Side-chain substitutions in a minibinder against ribonuclease VapC

The site on ribonuclease VapC, from unclassified Chloroflexota, poses a problem of mixed chemistry. Its helices expose valine, leucine and alanine close to the positively charged side chains of arginine and lysine, so a binder must cover nonpolar surface while accommodating charge. All structures and outcomes described here are computational predictions, and none comes from an assay.

Target sequence: MLYLDASAITKLVIDEPETAGLQDAVRGHDLVSSRVAVVEVVKAVSRANPDADPTRVLALLAFIELDAELAALAGATGDPGLRALDAIHVASALRLGPDVRSFVTYDARQSSAAHSAGLHVETPGAPRP

Starting binder sequence: QEDDKDSKKKKKKLKDKKEKKEEDWAQFFEQLEQLDEFDEEILEAYAKKGDNGKVDEDEIEELFEEFDEALDEFDDLFDELFN

A model of the two together, with the target as the first chain:
């Protein structure tokens, strides 16, 4: 399965330069995120293109609930300055364990935190530096 | 003969500290639950599009503001408990 954060899910809704590569990368995989990503994606899509409907893409994913055990794991994840939502995404992927083949994000802070936590991070369709 | 006042004072201080920690965790779990349910409210608003086929923009914007407020409170509690 692949874990997608809100930035990745938003690129499946809004057609951007990375979208084609992302679509290819996710094809045939089970997709998972956190329930907080639903609100994050709807907000990002509404701001970028109010006519776009995020619900079709959101229906393609399974969502992990927030519970006390996950929140505690998030508290131990990443640098102290990491925002709670960013930590929750990384912790959600860690809790799923080795079934998560990749953590997919286009956010630099989440990418750095996920990499430091031992996750395999991908940014499909993005140019390499 | 008897436990002195220092022993009773330490026991009371530990009890007060335990009660505060329990209150902080209880508030944290309550806020966590609220954050976890905003997706249902947002998706329900989309399901209500009705015959005109448009989401109520005022309803959605109000939900965004409520989520942002809840998130700020959660961030503060998260920092207090883990940072």
């Amino acid at each position: 399965m692949l874990y997608l954060d809100a930035s990745a899910i938003t690129k499946l809704v809004i057609d951007e330069p990375e979208t084609a590569g992302l679509q290819d990368a996710v094809r045939g995989h089970d997709l998972v995120s956190s329930r907080v990503a639903v609100v994050e994606v709807v907000k990002a899509v509404s701001r970028a293109n109010p006519d776009a409907d995020p619900t079709r893409v959101l229906a393609l994913l399974a969502f992990i609930e927030l519970d006390a055990e996950l929140a505690a794991l998030a508290g131990a994840t990443g640098d102290p300055g990491l925002r709670a939502l960013d930590a929750i995404h990384v912790a959600s992927a860690l809790r799923l364990g080795p079934d998560v083949r990749s953590f997919v994000t286009y956010d630099a802070r989440q990418s750095s935190a996920a990499h430091s936590a031992g996750l395999h991070v991908e940014t499909p369709g993005a140019p390499r530096p | 003969q008897e436990d002195d006042k220092d022993s009773k004072k330490k026991k009371k201080k530990l009890k007060d500290k335990k009660e505060k920690k329990e209150e902080d965790w209880a508030q944290f779990f309550e806020q966590l639950e609220q954050l976890d349910e905003f997706d249902e409210e947002i998706l329900e608003a989309y399901a209500k599009k009705g015959d005109n086929g448009k989401v109520d923009e005022d309803e959605i914007e109000e939900l965004f503001e409520e989520f942002d407020e809840a998130l700020d409170e959660f961030d503060d509690l998260f920092d207090e408990l883990f940072n």

The 83-residue binder lays two helices across the site. Each variant is made from, and compared with, the best design so far, called the incumbent. Substitutions always refer to the binder.

(1) L35N replaces a first-helix leucine that grazes target L66. The variant ranks worse and yields no reliable pose. A polar amide probably suits this nonpolar neighbour less well than leucine does.

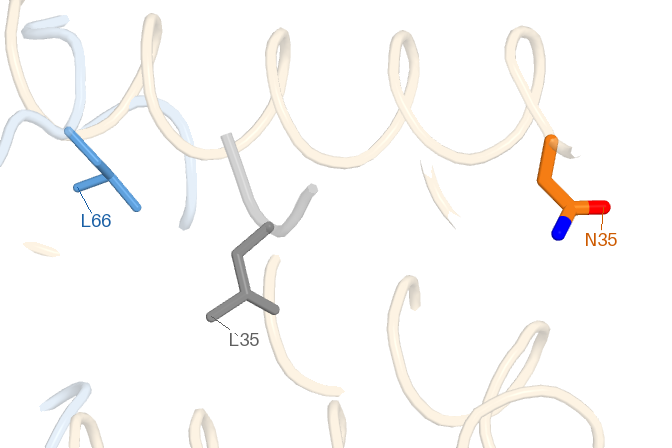
L35N beside target L66, with the old side chain in gray, the new one in orange and target residues in blue. Dashes in these pictures mark polar contacts in a single prediction; the text follows the consensus of the predictions, so the two can differ.

(2) L32Y, D75Y and F78I span both helices. Binder L32 rests on target L66, D67 and A71; binder D75 pairs with target R83 and hydrogen-bonds to the A84 backbone; binder F78 covers target A74, G75, A84 and A87. The predicted effect is negative. The binding mode is uncertain, and altered packing cannot be separated from lost polar contacts as the cause.

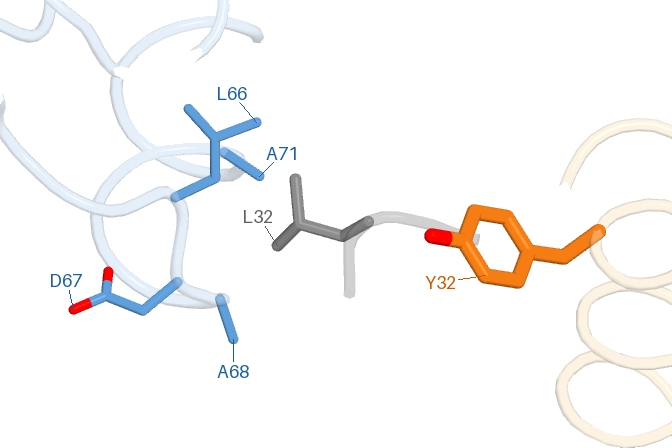
L32Y with target L66, D67, A68 and A71.

(3) K10V, D36L and D39A remove three charges. Binder K10 has no lasting target contact, while D36 and D39 both form salt bridges with target R35, and D36 also hydrogen-bonds to the target L66 backbone. The variant underperforms in silico and cannot be placed reliably. Removing both acids at once may leave target R35 poorly compensated.

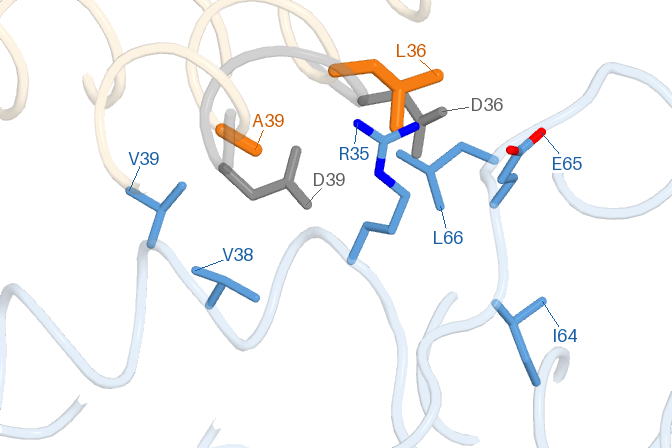
D36L and D39A near target R35, V38, V39 and L66.

(4) D39A is combined with E57R and L71E. Binder D39 touches target V38 and pairs with R35, binder E57 has no regular partner, and binder L71 lies against target L85. Computed binding goes up, and this variant becomes the incumbent. Binder A39 still touches target R35, and binder R57 hydrogen-bonds to target S46. Binder E71 keeps the target L85 contact while pairing with R83. The new polar contacts may outweigh the lost salt bridge, though no substitution is isolated.

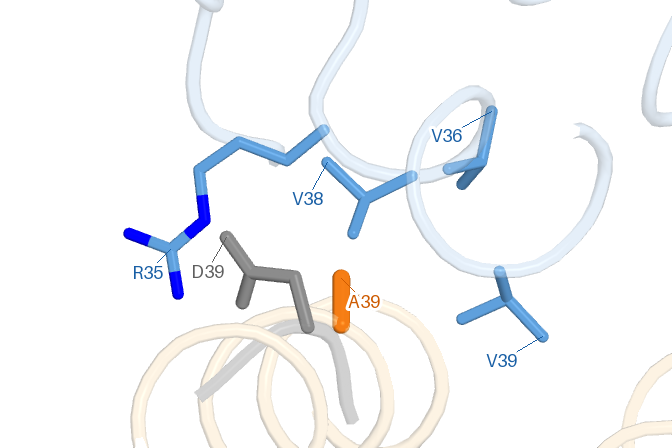
D39A with target R35, V36, V38 and V39.

(5) I60L changes the branching of a second-helix residue that only brushes target V42. The variant ranks far worse, with no trustworthy pose. So marginal a contact does not explain so large an effect.

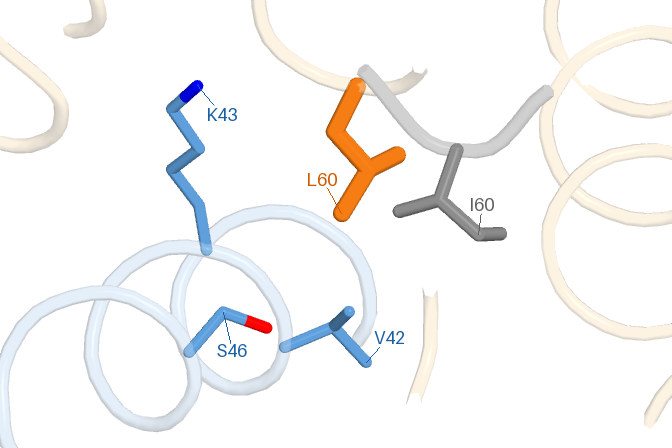
I60L near target V42, K43 and S46.

(6) E40R, I42Q and F74K alter a salt bridge to target R35, a contact with target V38 and V42, and a contact with target A84 and I88, respectively. The predicted effect is strongly negative, and no clear pose emerges. Repulsion from target R35 and polar groups on nonpolar patches are both plausible causes.

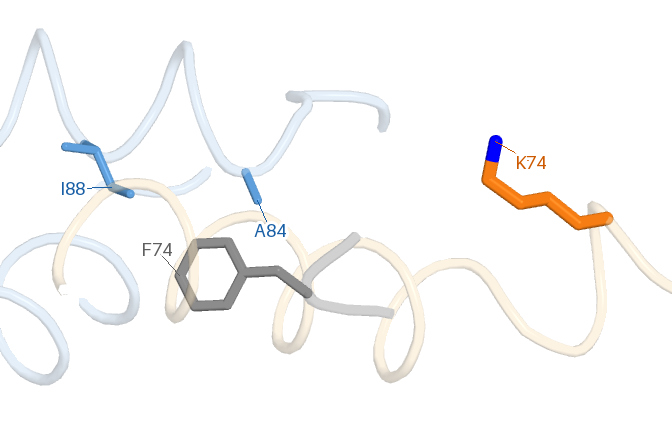
F74K with target A84 and I88.

(7) L35M, E40P and L43R all fall in the first helix. Binder L35 skims target V36, L66, L85 and I88, binder E40 pairs with target R35, and binder L43 sits on target V38. Computed binding goes down sharply, leaving the pose unresolved. Proline may distort the helix, and arginine may be ill suited to a valine surface.

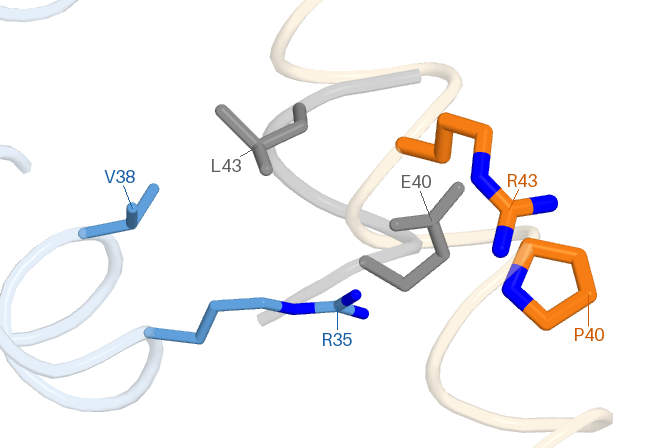
L43R and E40P with target R35 and V38.

(8) F74V shrinks the side chain covering target A84 and I88. The ranking is essentially unchanged, and the incumbent stays. Valine only grazes target A84. Elsewhere, binder D68 gains a salt bridge to target R47 while binder E71 loses its bridge to target R83. The aromatic ring appears dispensable in this setting.

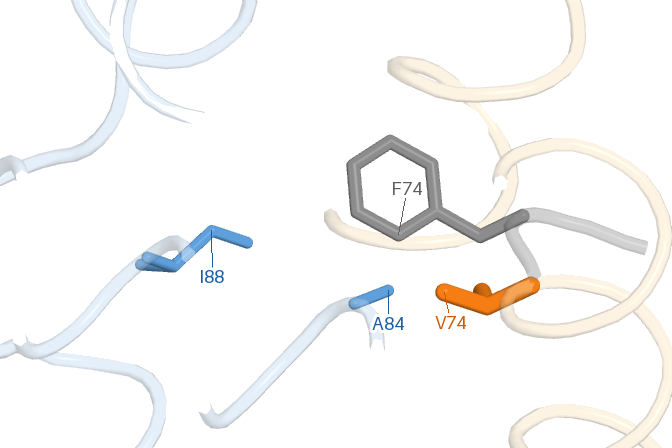
F74V with target A84 and I88.

(9) D68N neutralizes an aspartate that forms a salt bridge with target K43. The substitution is expected to reduce affinity. Asparagine still hydrogen-bonds to that lysine, but binder L32 loses target A71 and I88, and binder R57 loses target S46. Since the side chains are similar in shape, the charge itself probably matters.

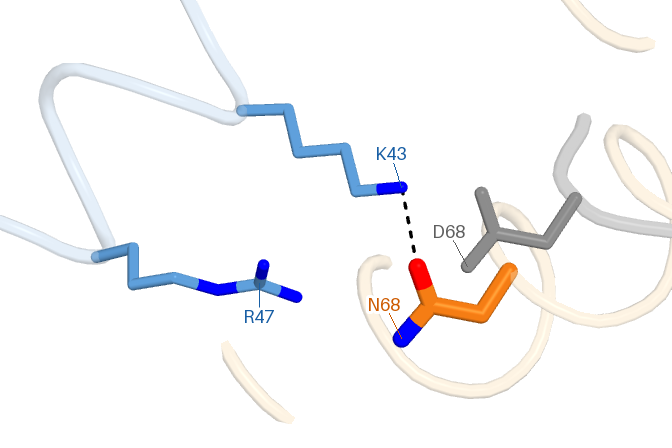
D68N with target K43 and R47.

(10) D75Q replaces an aspartate that pairs with target R83 and hydrogen-bonds to the target A84 backbone. The variant outperforms the incumbent in silico and replaces it. Glutamine keeps the hydrogen bond and also rests against A84, although neither binder position 75 nor E71 now pairs with target R83. A longer, neutral side chain may fit this spot better, and the salt bridges to R83 seem expendable.

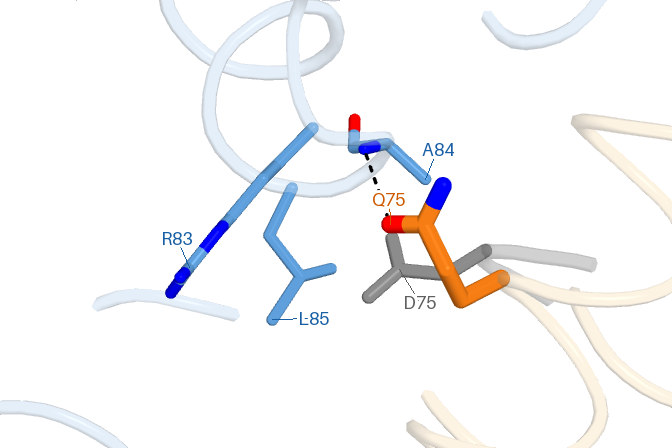
D75Q with target R83, A84 and L85.

(11) F28N, L43I and F78Y change residues lying, respectively, on target A71, on V38, and on A74, G75, A84 and A87. The variant ranks much worse and has no dependable pose. An amide or hydroxyl may find few partners on these alanine-rich surfaces, but the effect of L43I cannot be separated out.

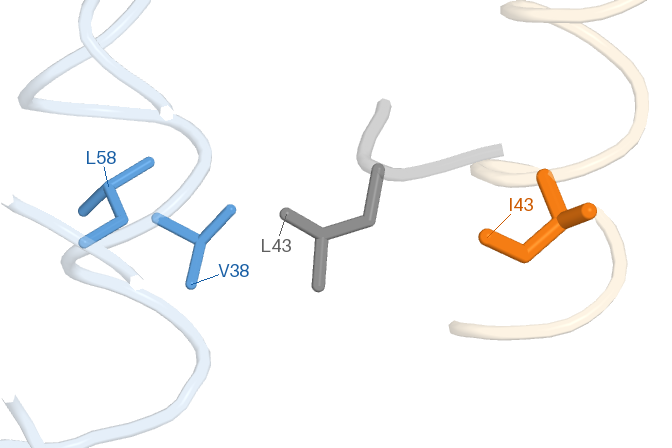
L43I with target V38 and L58.

(12) D36E, R57K and E71L come together. Binder D36 pairs with target R35 and hydrogen-bonds to the L66 backbone, while binder R57 touches target P50 and binder E71 touches target L85. The variant is expected to reduce affinity greatly. Binder E36 keeps the bond to target L66 but loses the salt bridge and approaches the like charge of target E65. Binder K57 makes no lasting contact, whereas L71 still meets target L85. Poorer charge pairing may contribute.

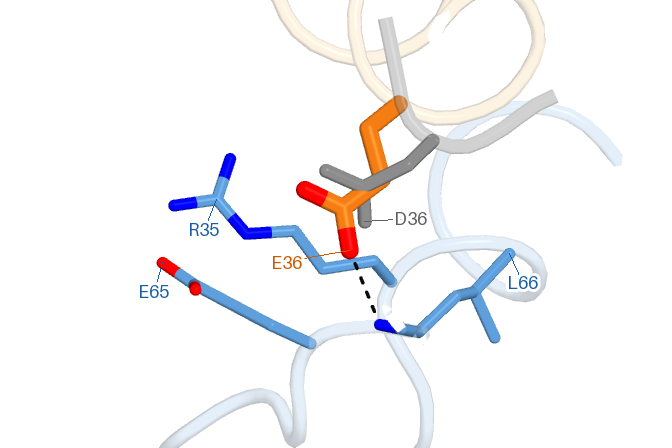
D36E with target R35, E65 and L66.

(13) F28I, A39L and F67Y alter contacts with target A71, with R35 and V38, and with V39 and L85, respectively. The variant underperforms by a wide margin in silico. Without a reliable pose, crowding at binder position 39 and an unsatisfied hydroxyl at 67 remain only possibilities.

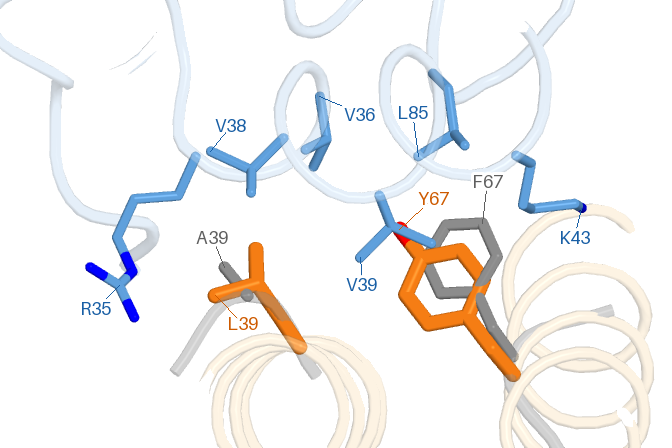
A39L and F67Y with target R35, V38, V39, K43 and L85.

(14) A39G, F64L and F74N each shorten a side chain. Binder A39 touches target R35 and V38, binder F64 lies on target V42, K43 and S46, and binder F74 covers target A84, L85 and I88. Computed binding goes down steeply, and the pose is uncertain. Glycine may weaken the helix. Given that valine is tolerated at 74, any cost there more likely comes from polarity than from size.

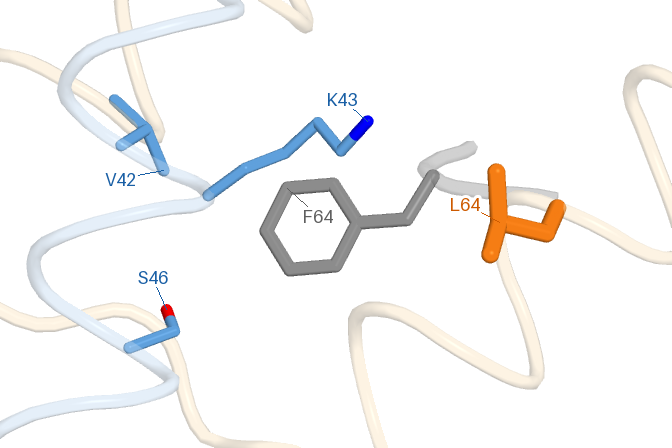
F64L with target V42, K43 and S46.

(15) D36P, E40L and F67M remove two acids and a ring. Binder D36 bonds to target R35 and L66, binder E40 now just grazes target R35, and binder F67 contacts target V39 and L85. The predicted effect is heavily negative, with no settled pose. A proline within the helix is a likely liability, though it is not tested alone.

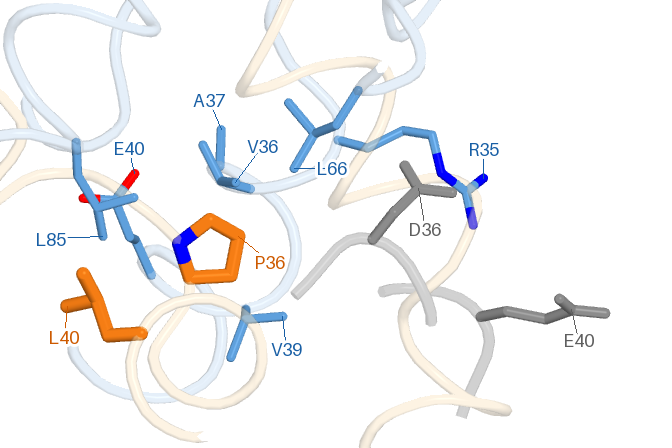
D36P and E40L near target R35, V36, V39 and L66.

(16) D24I accompanies F64L and F67I. Binder D24 has no regular target contact, while F64 lies on target V42, K43 and S46, and F67 on target V39 and L85. The variant is expected to enhance affinity and becomes the incumbent. Binder I24 stays clear of the target, L64 meets target K43, S46 and R47, and I67 meets target V39 and K43. The pose shifts, bringing binder W25 onto target A68 and A71 and binder F28 onto target L66, while binder L32 and D36 lose contacts. Smaller aliphatic side chains may let the helices reseat. F64L also occurs in variant 14, so it evidently does not suffice in every context.

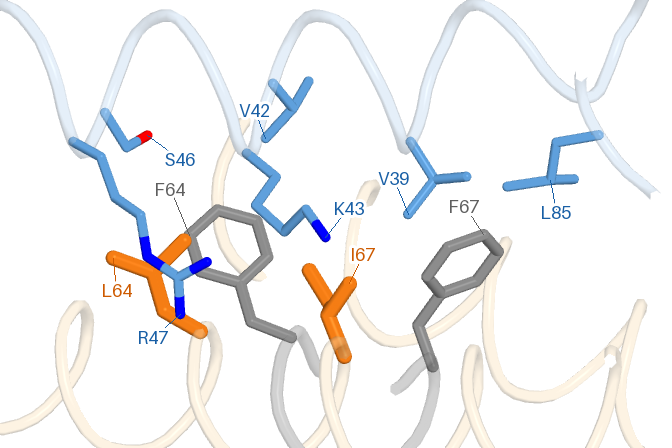
F64L and F67I with target V39, V42, K43, S46, R47 and L85.

(17) E65D shortens a binder acid that has no lasting target contact. The predicted effect is neutral, and the incumbent is retained. Aspartate likewise finds no partner, consistent with a position outside the interface.

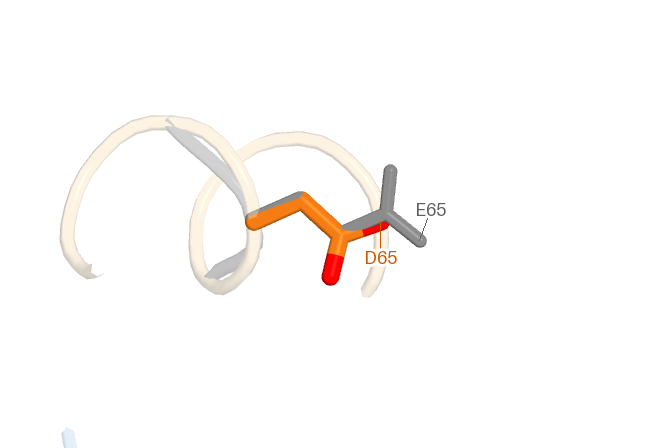
E65D, with no target residue near enough to be drawn.

(18) L35I, Y46A and F82W are made together. Binder L35 touches target V39, and binder F82 covers target A71, A72 and G75. Binder Y46 hydrogen-bonds to target S46 and the A52 backbone and rests on D53 and P54. The variant ranks far worse. Binder I35 and W82 keep their predecessors' partners, but A46 loses all of its own, and binder E71 leaves target L85. Loss of the tyrosine is the likeliest cause, though it is not isolated.

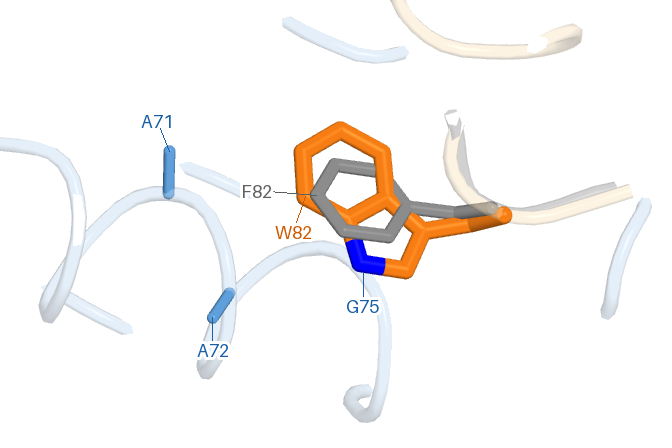
F82W with target A71, A72 and G75.

The best design overall is variant 16, carrying D24I, D39A, E57R, F64L, F67I, L71E and D75Q. It ranks far better than the starting binder, and its interface is predicted with confidence.

Final binder sequence: QEDDKDSKKKKKKLKDKKEKKEEIWAQFFEQLEQLDEFAEEILEAYAKKGDNGKVDRDEIEELLEEIDEAEDEFQDLFDELFN

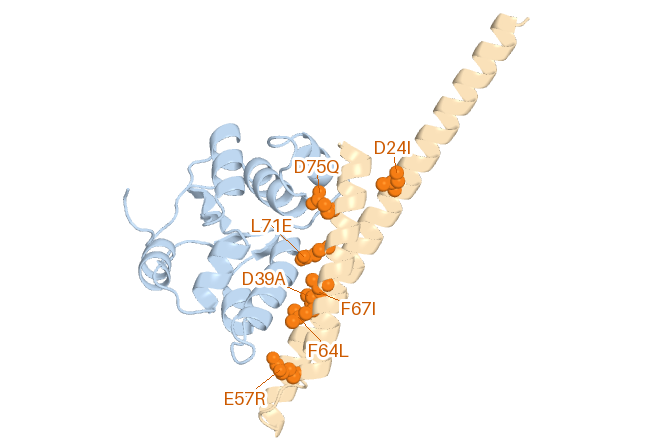
The final complex, with the target in pale blue, the binder in pale orange and side chains that differ from the start as orange spheres.

The predictions favor broad nonpolar coverage with a few well-placed polar groups. Binder W25, F28, F29, L32, F78 and F82 cover the target surface from L66 to G75. Aliphatic residues at binder positions 35, 39, 42 and 43 meet target V39 and V42, with leucine at 64 and isoleucine at 67 flanking target K43. Binder position 74 seems to need a nonpolar side chain, though not necessarily a large one.

Among polar contacts, the predictions favor an acid at binder position 68, facing target K43 and R47, and glutamine at 75, against the target A84 backbone. With less direct support, they favor glutamate at 71 near target K43 and tyrosine at 46 against the target loop at A52 to P54. Salt bridges to target R35 and R83 are absent from the final interface. The changes to avoid are neutralizing binder D68, replacing L35 with asparagine and replacing I60 with leucine. Combined variants also argue against helix-breaking residues and polar groups on the nonpolar patches.